# Nanobody substitutions against the KH-like domain of GTPase Der

The target is the KH-like domain of GTPase Der from Chloroherpeton thalassium.

Target sequence: MKIDTSRLNNLMLNDIKRTPPSSKSGKEIKIKYLTQLATEPPLFGLFAGNPQLIEEHYKRFLERKLREHFGFEGTPIELKFRRK

Starting nanobody, numbered sequentially: QVQLVESGGGLVQVGGSLRLSCVVSGSTISNAWMGWYRQAPGKRREMVADIDSDGYGYYAGSVKGRFTISRDNAKKTSYLQMNNVKPEDTGVYYCRLHRGRSYWGQGTQVTVSS

All structures and effects described here come from a structural model and are plausible predictions that no experiment has verified.

## p.Ser102Ala

With the starting nanobody as the template, what does removing this CDR3 hydroxyl do?

Prediction: Computed binding is essentially unchanged, and the template stays. Binder Ser102 only grazes target Ser22 and Ser23, and alanine only grazes Gly26. Nearby, binder Arg96 gains a hydrogen bond to target Ser22 while His98 and Gly100 lose theirs. The hydroxyl appears dispensable.

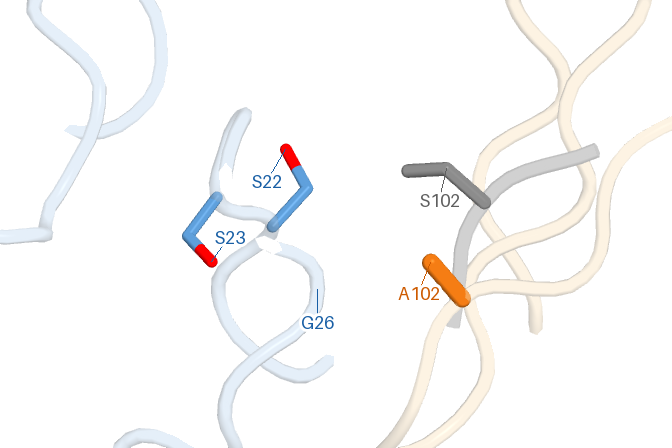
Binder p.Ser102Ala near target Ser22, Ser23 and Gly26, with the old side chain gray, the new one orange and target residues blue. Here and below, any dashes link polar atoms that lie close in one sampled model; the text counts only contacts that most of the models share.

## p.Arg96Leu

What happens when leucine replaces this CDR3 arginine?

Prediction: Predicted binding is greatly reduced. Binder Arg96 forms a salt bridge with target Glu55, which uncharged leucine cannot do. The variant has no reliable pose, suggesting that this charge pair helps anchor the nanobody.

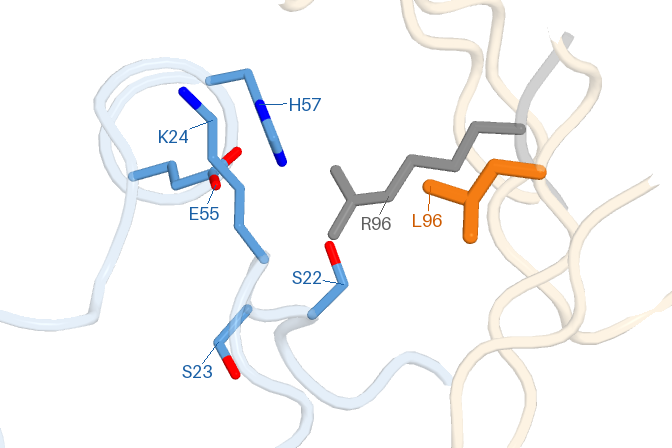
Binder p.Arg96Leu near target Ser22, Glu55 and His57.

## p.Tyr56Leu

How does leucine compare with tyrosine at this CDR2 position?

Prediction: Computed binding goes down sharply. Binder Tyr56 lies against Arg64 on a target helix, and with leucine the model cannot place the nanobody confidently. A flat aromatic ring probably suits the arginine better than a branched aliphatic group.

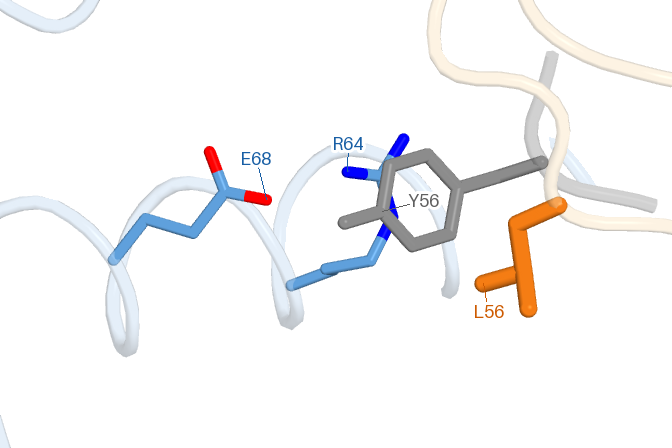
Binder p.Tyr56Leu near target Arg64 and Glu68.

## p.Asp50Asn

What follows from turning this CDR2 acid into its amide?

Prediction: The predicted effect is strongly negative. Binder Asp50 touches and hydrogen-bonds to target His57. Asparagine is similar in size, yet no dependable complex emerges, so the negative charge or the carboxylate's ability to accept hydrogen bonds may be what matters.

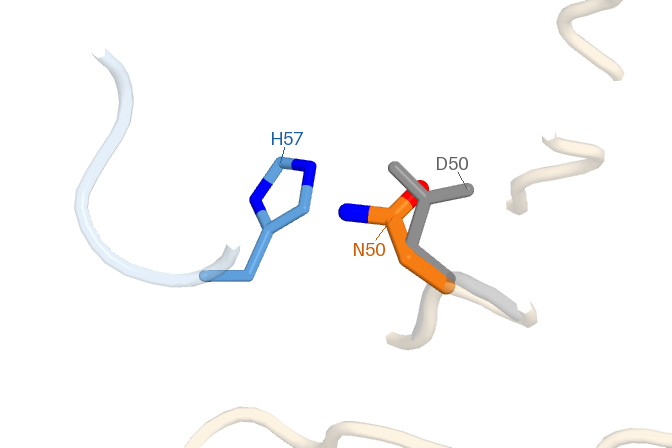
Binder p.Asp50Asn near target His57, with the variant overlaid on the template's pose.

## p.Asp50Pro

How does proline fare at the same position?

Prediction: Predicted binding is reduced. Proline has no side-chain group to take over the hydrogen bond from binder Asp50 to target His57, and it constrains the backbone. The pose is uncertain, and the contacts do not explain why the setback is smaller than with asparagine.

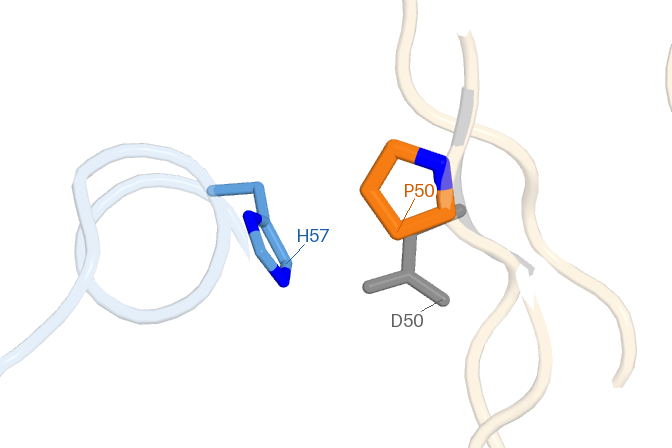
Binder p.Asp50Pro near target His57, superimposed on the template's pose.

## p.Tyr58Arg

What does arginine do in place of this CDR2 tyrosine?

Prediction: Computed binding goes down steeply, leaving no trustworthy pose. The binder's Tyr58 rests on target His57, Arg60 and Phe61 and hydrogen-bonds to Arg64. The substitution removes that ring and brings a positive charge toward the target's arginines, a likely source of repulsion.

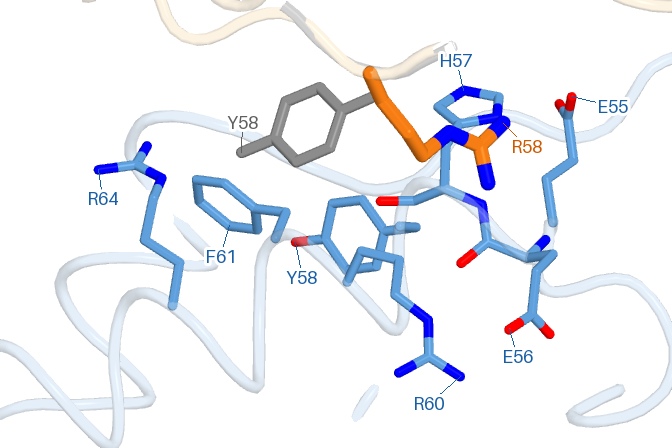
Binder p.Tyr58Arg near target His57, Arg60, Phe61 and Arg64, overlaid on the template's pose.

## p.Gly100Gln

What is the effect of giving this CDR3 position a polar side chain?

Prediction: It is strongly negative for predicted binding. Binder Gly100 hydrogen-bonds through its backbone to Ser22 in a target loop. Glutamine could in principle keep such a bond, but the variant cannot be placed with confidence. Its side chain may disturb how the loops meet.

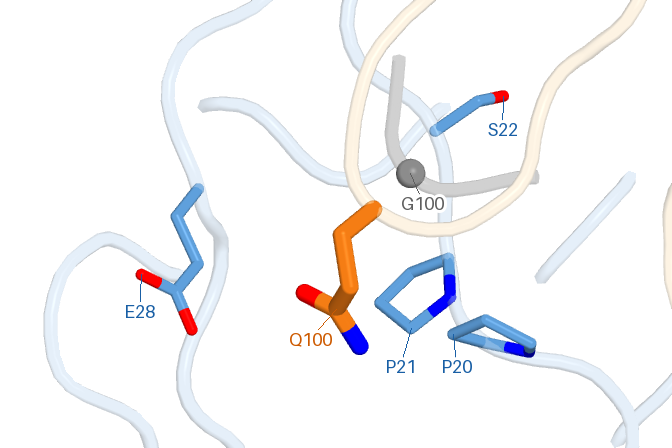
Binder p.Gly100Gln near target Pro20, Pro21, Ser22 and Glu28.

## p.Gly100Arg

And if the added side chain is arginine?

Prediction: Predicted binding is again greatly reduced. With no reliable pose, the backbone bond from binder position 100 to target Ser22 cannot be followed. Long polar side chains seem poorly suited to this proline-containing stretch of the target.

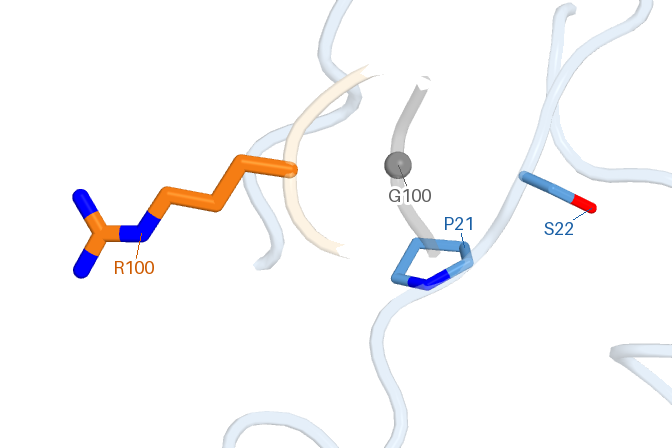
Binder p.Gly100Arg near target Pro21 and Ser22.

## p.Trp33Phe/p.His98Ser/p.Ser102Ala

What comes of shrinking one CDR1 and two CDR3 side chains together?

Prediction: Computed binding goes up markedly, and this variant becomes the template. Binder Phe33 covers the same target residues as tryptophan: Thr19, His57, Tyr58 and Phe61. Binder Ser98 hydrogen-bonds to target Ser22 as histidine does, without the packing, while Ala102 only brushes it. Elsewhere, binder Gly100 gains a backbone bond to target Pro20 and Ser53 settles against Thr19, though binder Tyr58 loses its bond to target Arg64.

Smaller side chains may let the binder sit closer to the target loop. Since p.Ser102Ala alone is neutral, the other substitutions probably contribute, but neither can be credited individually.

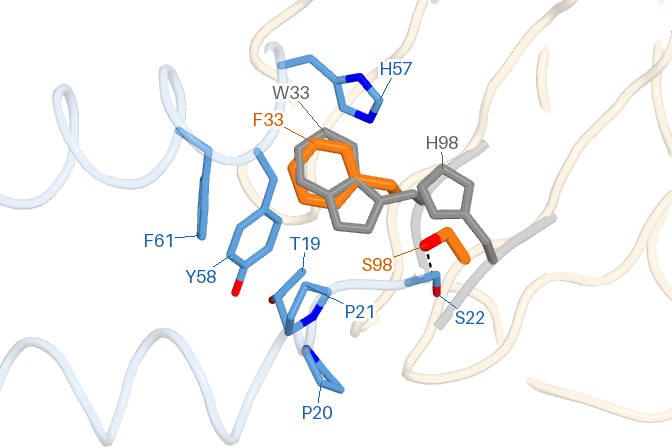
Binder p.Trp33Phe/p.His98Ser near target Thr19, Ser22, His57, Tyr58 and Phe61.

## p.Tyr56Phe

What changes when this CDR2 ring loses its hydroxyl?

Prediction: Predicted binding is about the same, so the template keeps tyrosine. Binder Phe56 lies against target Arg64 just as Tyr56 does. Set beside the leucine result, this points to the aromatic ring as the useful part.

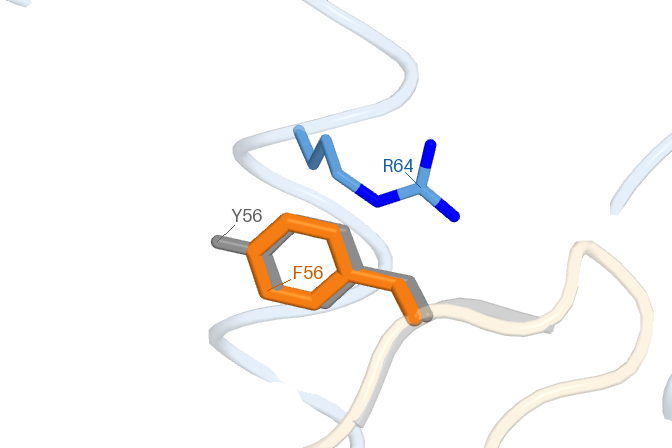
Binder p.Tyr56Phe beside target Arg64.

## p.Ser53Ala

How does alanine compare with this CDR2 serine?

Prediction: The predicted effect is negative. Binder Ser53 both hydrogen-bonds to target Thr19 and fits against it, whereas alanine scarcely reaches Arg18 and Thr19. The likely cost is that nothing at this position replaces the lost contact, although binder Tyr58 regains its bond to target Arg64.

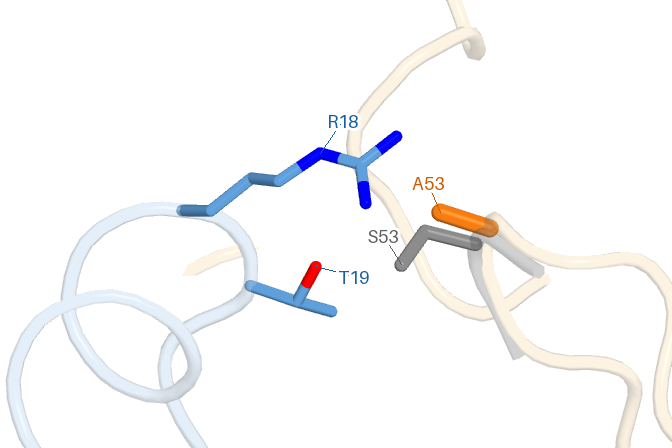
Binder p.Ser53Ala near target Arg18 and Thr19.

## p.Phe33Lys

What happens with lysine at this CDR1 position?

Prediction: Computed binding goes down heavily, and the pose becomes unreliable. Binder Phe33 sits among target Thr19, His57, Tyr58 and Phe61. This largely aromatic patch accommodates either tryptophan or phenylalanine, while lysine would probably cover it poorly and partly bury a charge.

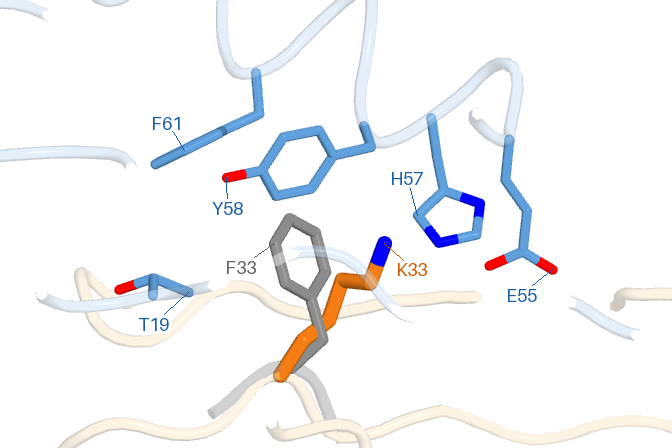
Binder p.Phe33Lys near target Thr19, His57, Tyr58 and Phe61, superimposed on the template's pose.

## p.Asp50His/p.Tyr56Ile/p.Arg96Tyr

How does the template respond to these CDR2 and CDR3 substitutions combined?

Prediction: Predicted binding is severely reduced, with no credible pose. The variant gives up the binder's Asp50 carboxylate at target His57, its Tyr56 ring at Arg64 and its Arg96 charge at Glu55. Earlier variants suggest that each matters, but their shares of this loss cannot be separated.

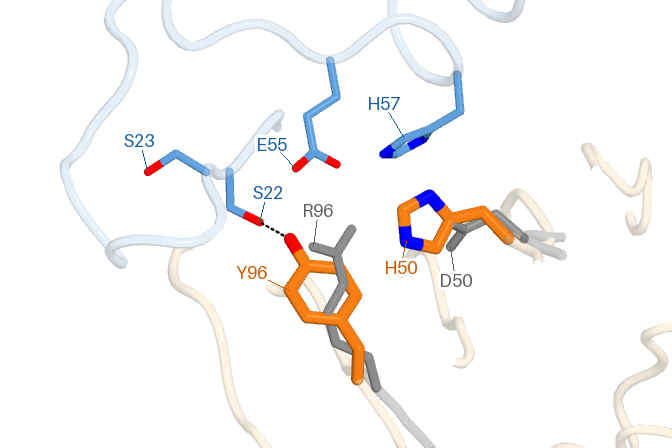
Binder p.Asp50His/p.Arg96Tyr near target Ser22, Ser23, Glu55 and His57.

## p.Gly100Leu

What does a branched nonpolar side chain do at this CDR3 position?

Prediction: Computed binding goes up, and the variant is the new template. The backbone bonds from binder Gly100 to target Pro20 and Ser22 give way to one between Leu100 and Ser23. Binder Ala102 now pairs with the backbone of target Ser23 and Lys24 and rests against Lys24. Meanwhile, binder Ser98 loses its bond to target Ser22, and binder Tyr58 comes away from target His57 and Phe61.

The gain plausibly comes from this shifted pairing of loops. The contacts do not show why leucine favors it, and glutamine and arginine were tried on an earlier template, which limits the comparison.

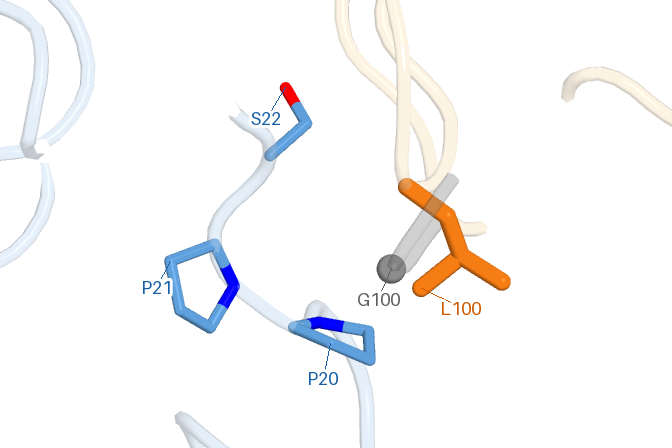
Binder p.Gly100Leu near target Pro20, Pro21 and Ser22.

## p.Ser53Pro

What is the effect of proline at this CDR2 position?

Prediction: Predicted binding is improved, and proline joins the template. Binder Pro53 gives up serine's hydrogen bond to target Thr19 but nestles against both Thr19 and Phe61. Its ring seems to supply nonpolar contact that alanine cannot, and may also stiffen CDR2. The gain comes despite binder Phe33 losing contact with target Thr19 and Ala102 losing its bond to Ser23.

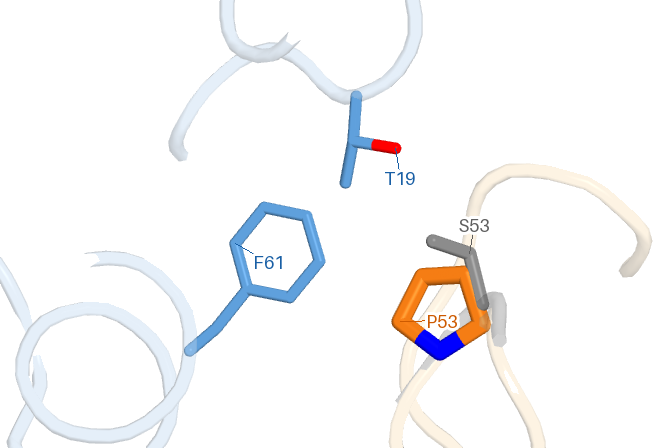
Binder p.Ser53Pro near target Thr19 and Phe61.

## p.Asp50Lys

What follows from reversing the charge at this CDR2 position?

Prediction: The predicted effect is strongly negative. Binder Lys50 keeps the packing and hydrogen bond at target His57 and even adds a salt bridge to Glu55. However, binder Leu100 and Ala102 lose their backbone bonds to target Ser23 and Lys24. The longer, positive side chain may shift the nanobody enough to undo that pairing, so an extra salt bridge need not be a net gain.

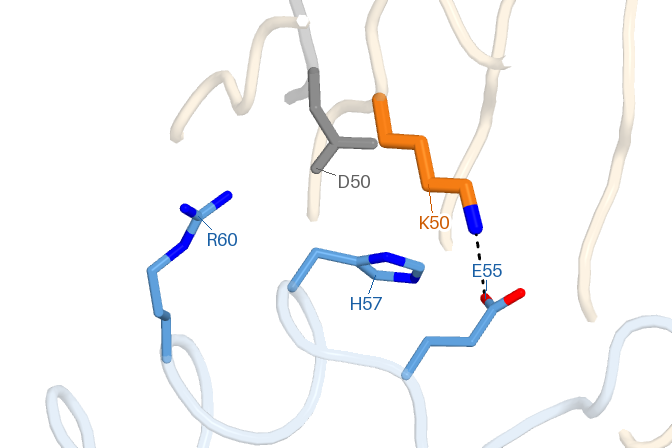
Binder p.Asp50Lys near target Glu55, His57 and Arg60.

## p.Pro53Leu/p.Asp54Leu/p.Leu100Asn

What do two leucines in CDR2 and an asparagine in CDR3 do together?

Prediction: Computed binding goes down drastically, and the model finds no convincing placement. Leucine cannot reproduce the salt bridges from binder Asp54 to target Arg64 and Lys65. The fit of binder Pro53 on target Thr19 and Phe61, and the backbone bond from Leu100 to Ser23, may suffer too. No single substitution can be blamed.

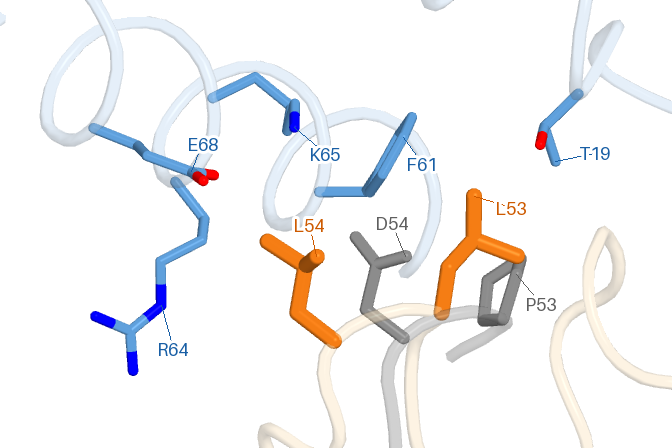
Binder p.Pro53Leu/p.Asp54Leu near target Thr19, Phe61, Arg64 and Lys65.

## p.Ser98Asn/p.Leu100Phe/p.Arg101Tyr

How does a CDR3 with an added amide and two aromatic rings fare?

Prediction: Predicted binding is greatly reduced. Binder Asn98 touches and hydrogen-bonds to target Ser22, which Ser98 only skims. Binder Phe100 leans on target Pro20 without leucine's backbone bond to Ser23, and Tyr101, like arginine, makes only glancing contact. Binder Ala102 loses its hold on target Lys24, and Pro53 leaves Phe61. Disrupted loop pairing may again be responsible, though the substitutions are not tested separately.

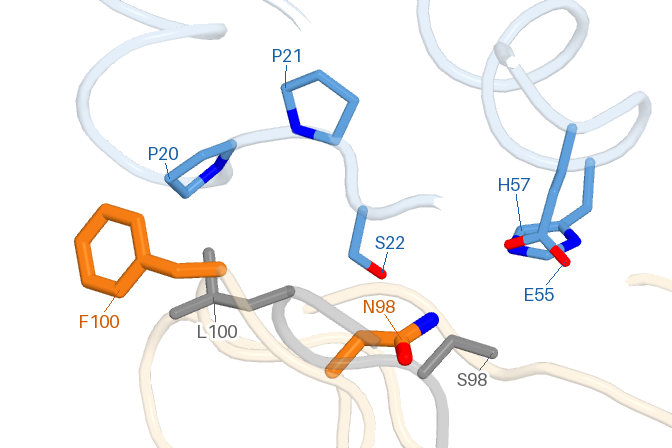
Binder p.Ser98Asn/p.Leu100Phe near target Pro20, Pro21 and Ser22.

## p.Pro53Asn

How does asparagine compare with proline in CDR2?

Prediction: Computed binding goes down. Binder Pro53 fits against target Thr19 and Phe61, while asparagine only brushes Arg18 and Thr19. A new hydrogen bond from binder Asn31 to the backbone of target Arg18 apparently does not compensate. As with alanine, loosening the contact at Thr19 seems costly.

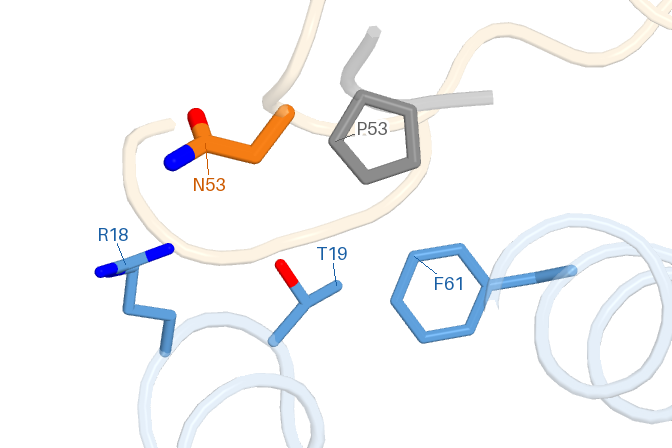
Binder p.Pro53Asn near target Arg18, Thr19 and Phe61.

## The resulting nanobody

The best design carries p.Trp33Phe/p.Ser53Pro/p.His98Ser/p.Gly100Leu/p.Ser102Ala. Its predicted binding is greatly improved over the start, and its interface is modelled with confidence.

Final sequence: QVQLVESGGGLVQVGGSLRLSCVVSGSTISNAFMGWYRQAPGKRREMVADIDPDGYGYYAGSVKGRFTISRDNAKKTSYLQMNNVKPEDTGVYYCRLSRLRAYWGQGTQVTVSS

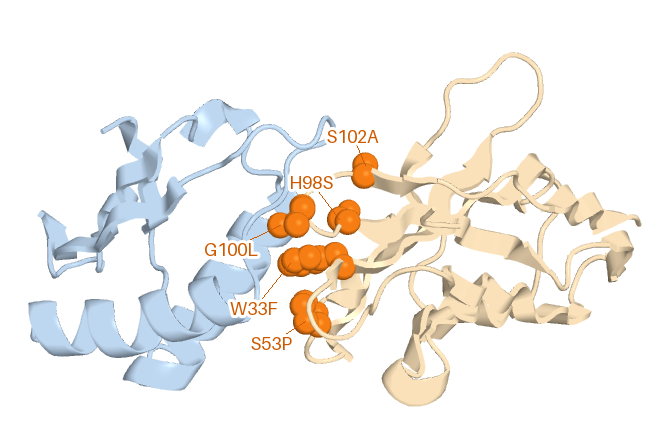
The whole final complex, with the target pale blue, the binder pale orange and side chains that differ from the start as orange spheres.

## What this target wants from a binder

On the target's helical face, the predictions favor aromatic rings: binder Phe33 against target His57, Tyr58 and Phe61, tyrosine or phenylalanine at binder position 56 against Arg64, and binder Tyr58 against Arg60. Proline at binder position 53 is preferred for reaching both target Thr19 and Phe61.

They also favor keeping binder Asp50 at target His57 and Arg96 opposite Glu55. Binder Asp52 pairs with target Arg64, and Asp54 with Arg64 and Lys65, though neither aspartate is tested alone. Along the target loop, the preferred CDR3 has a small Ser98, with Leu100 and Ala102 bonding backbone to backbone with target Ser23 and Lys24.

The changes to avoid in the binder, by these predictions, are positive charges at positions 33, 50 and 58, leucine at 56 or 96, alanine or asparagine at 53, and long polar side chains at 100. Every tested replacement of Asp50 is unfavorable, and new contacts gained at the expense of the CDR3 backbone pairing come with lower computed binding.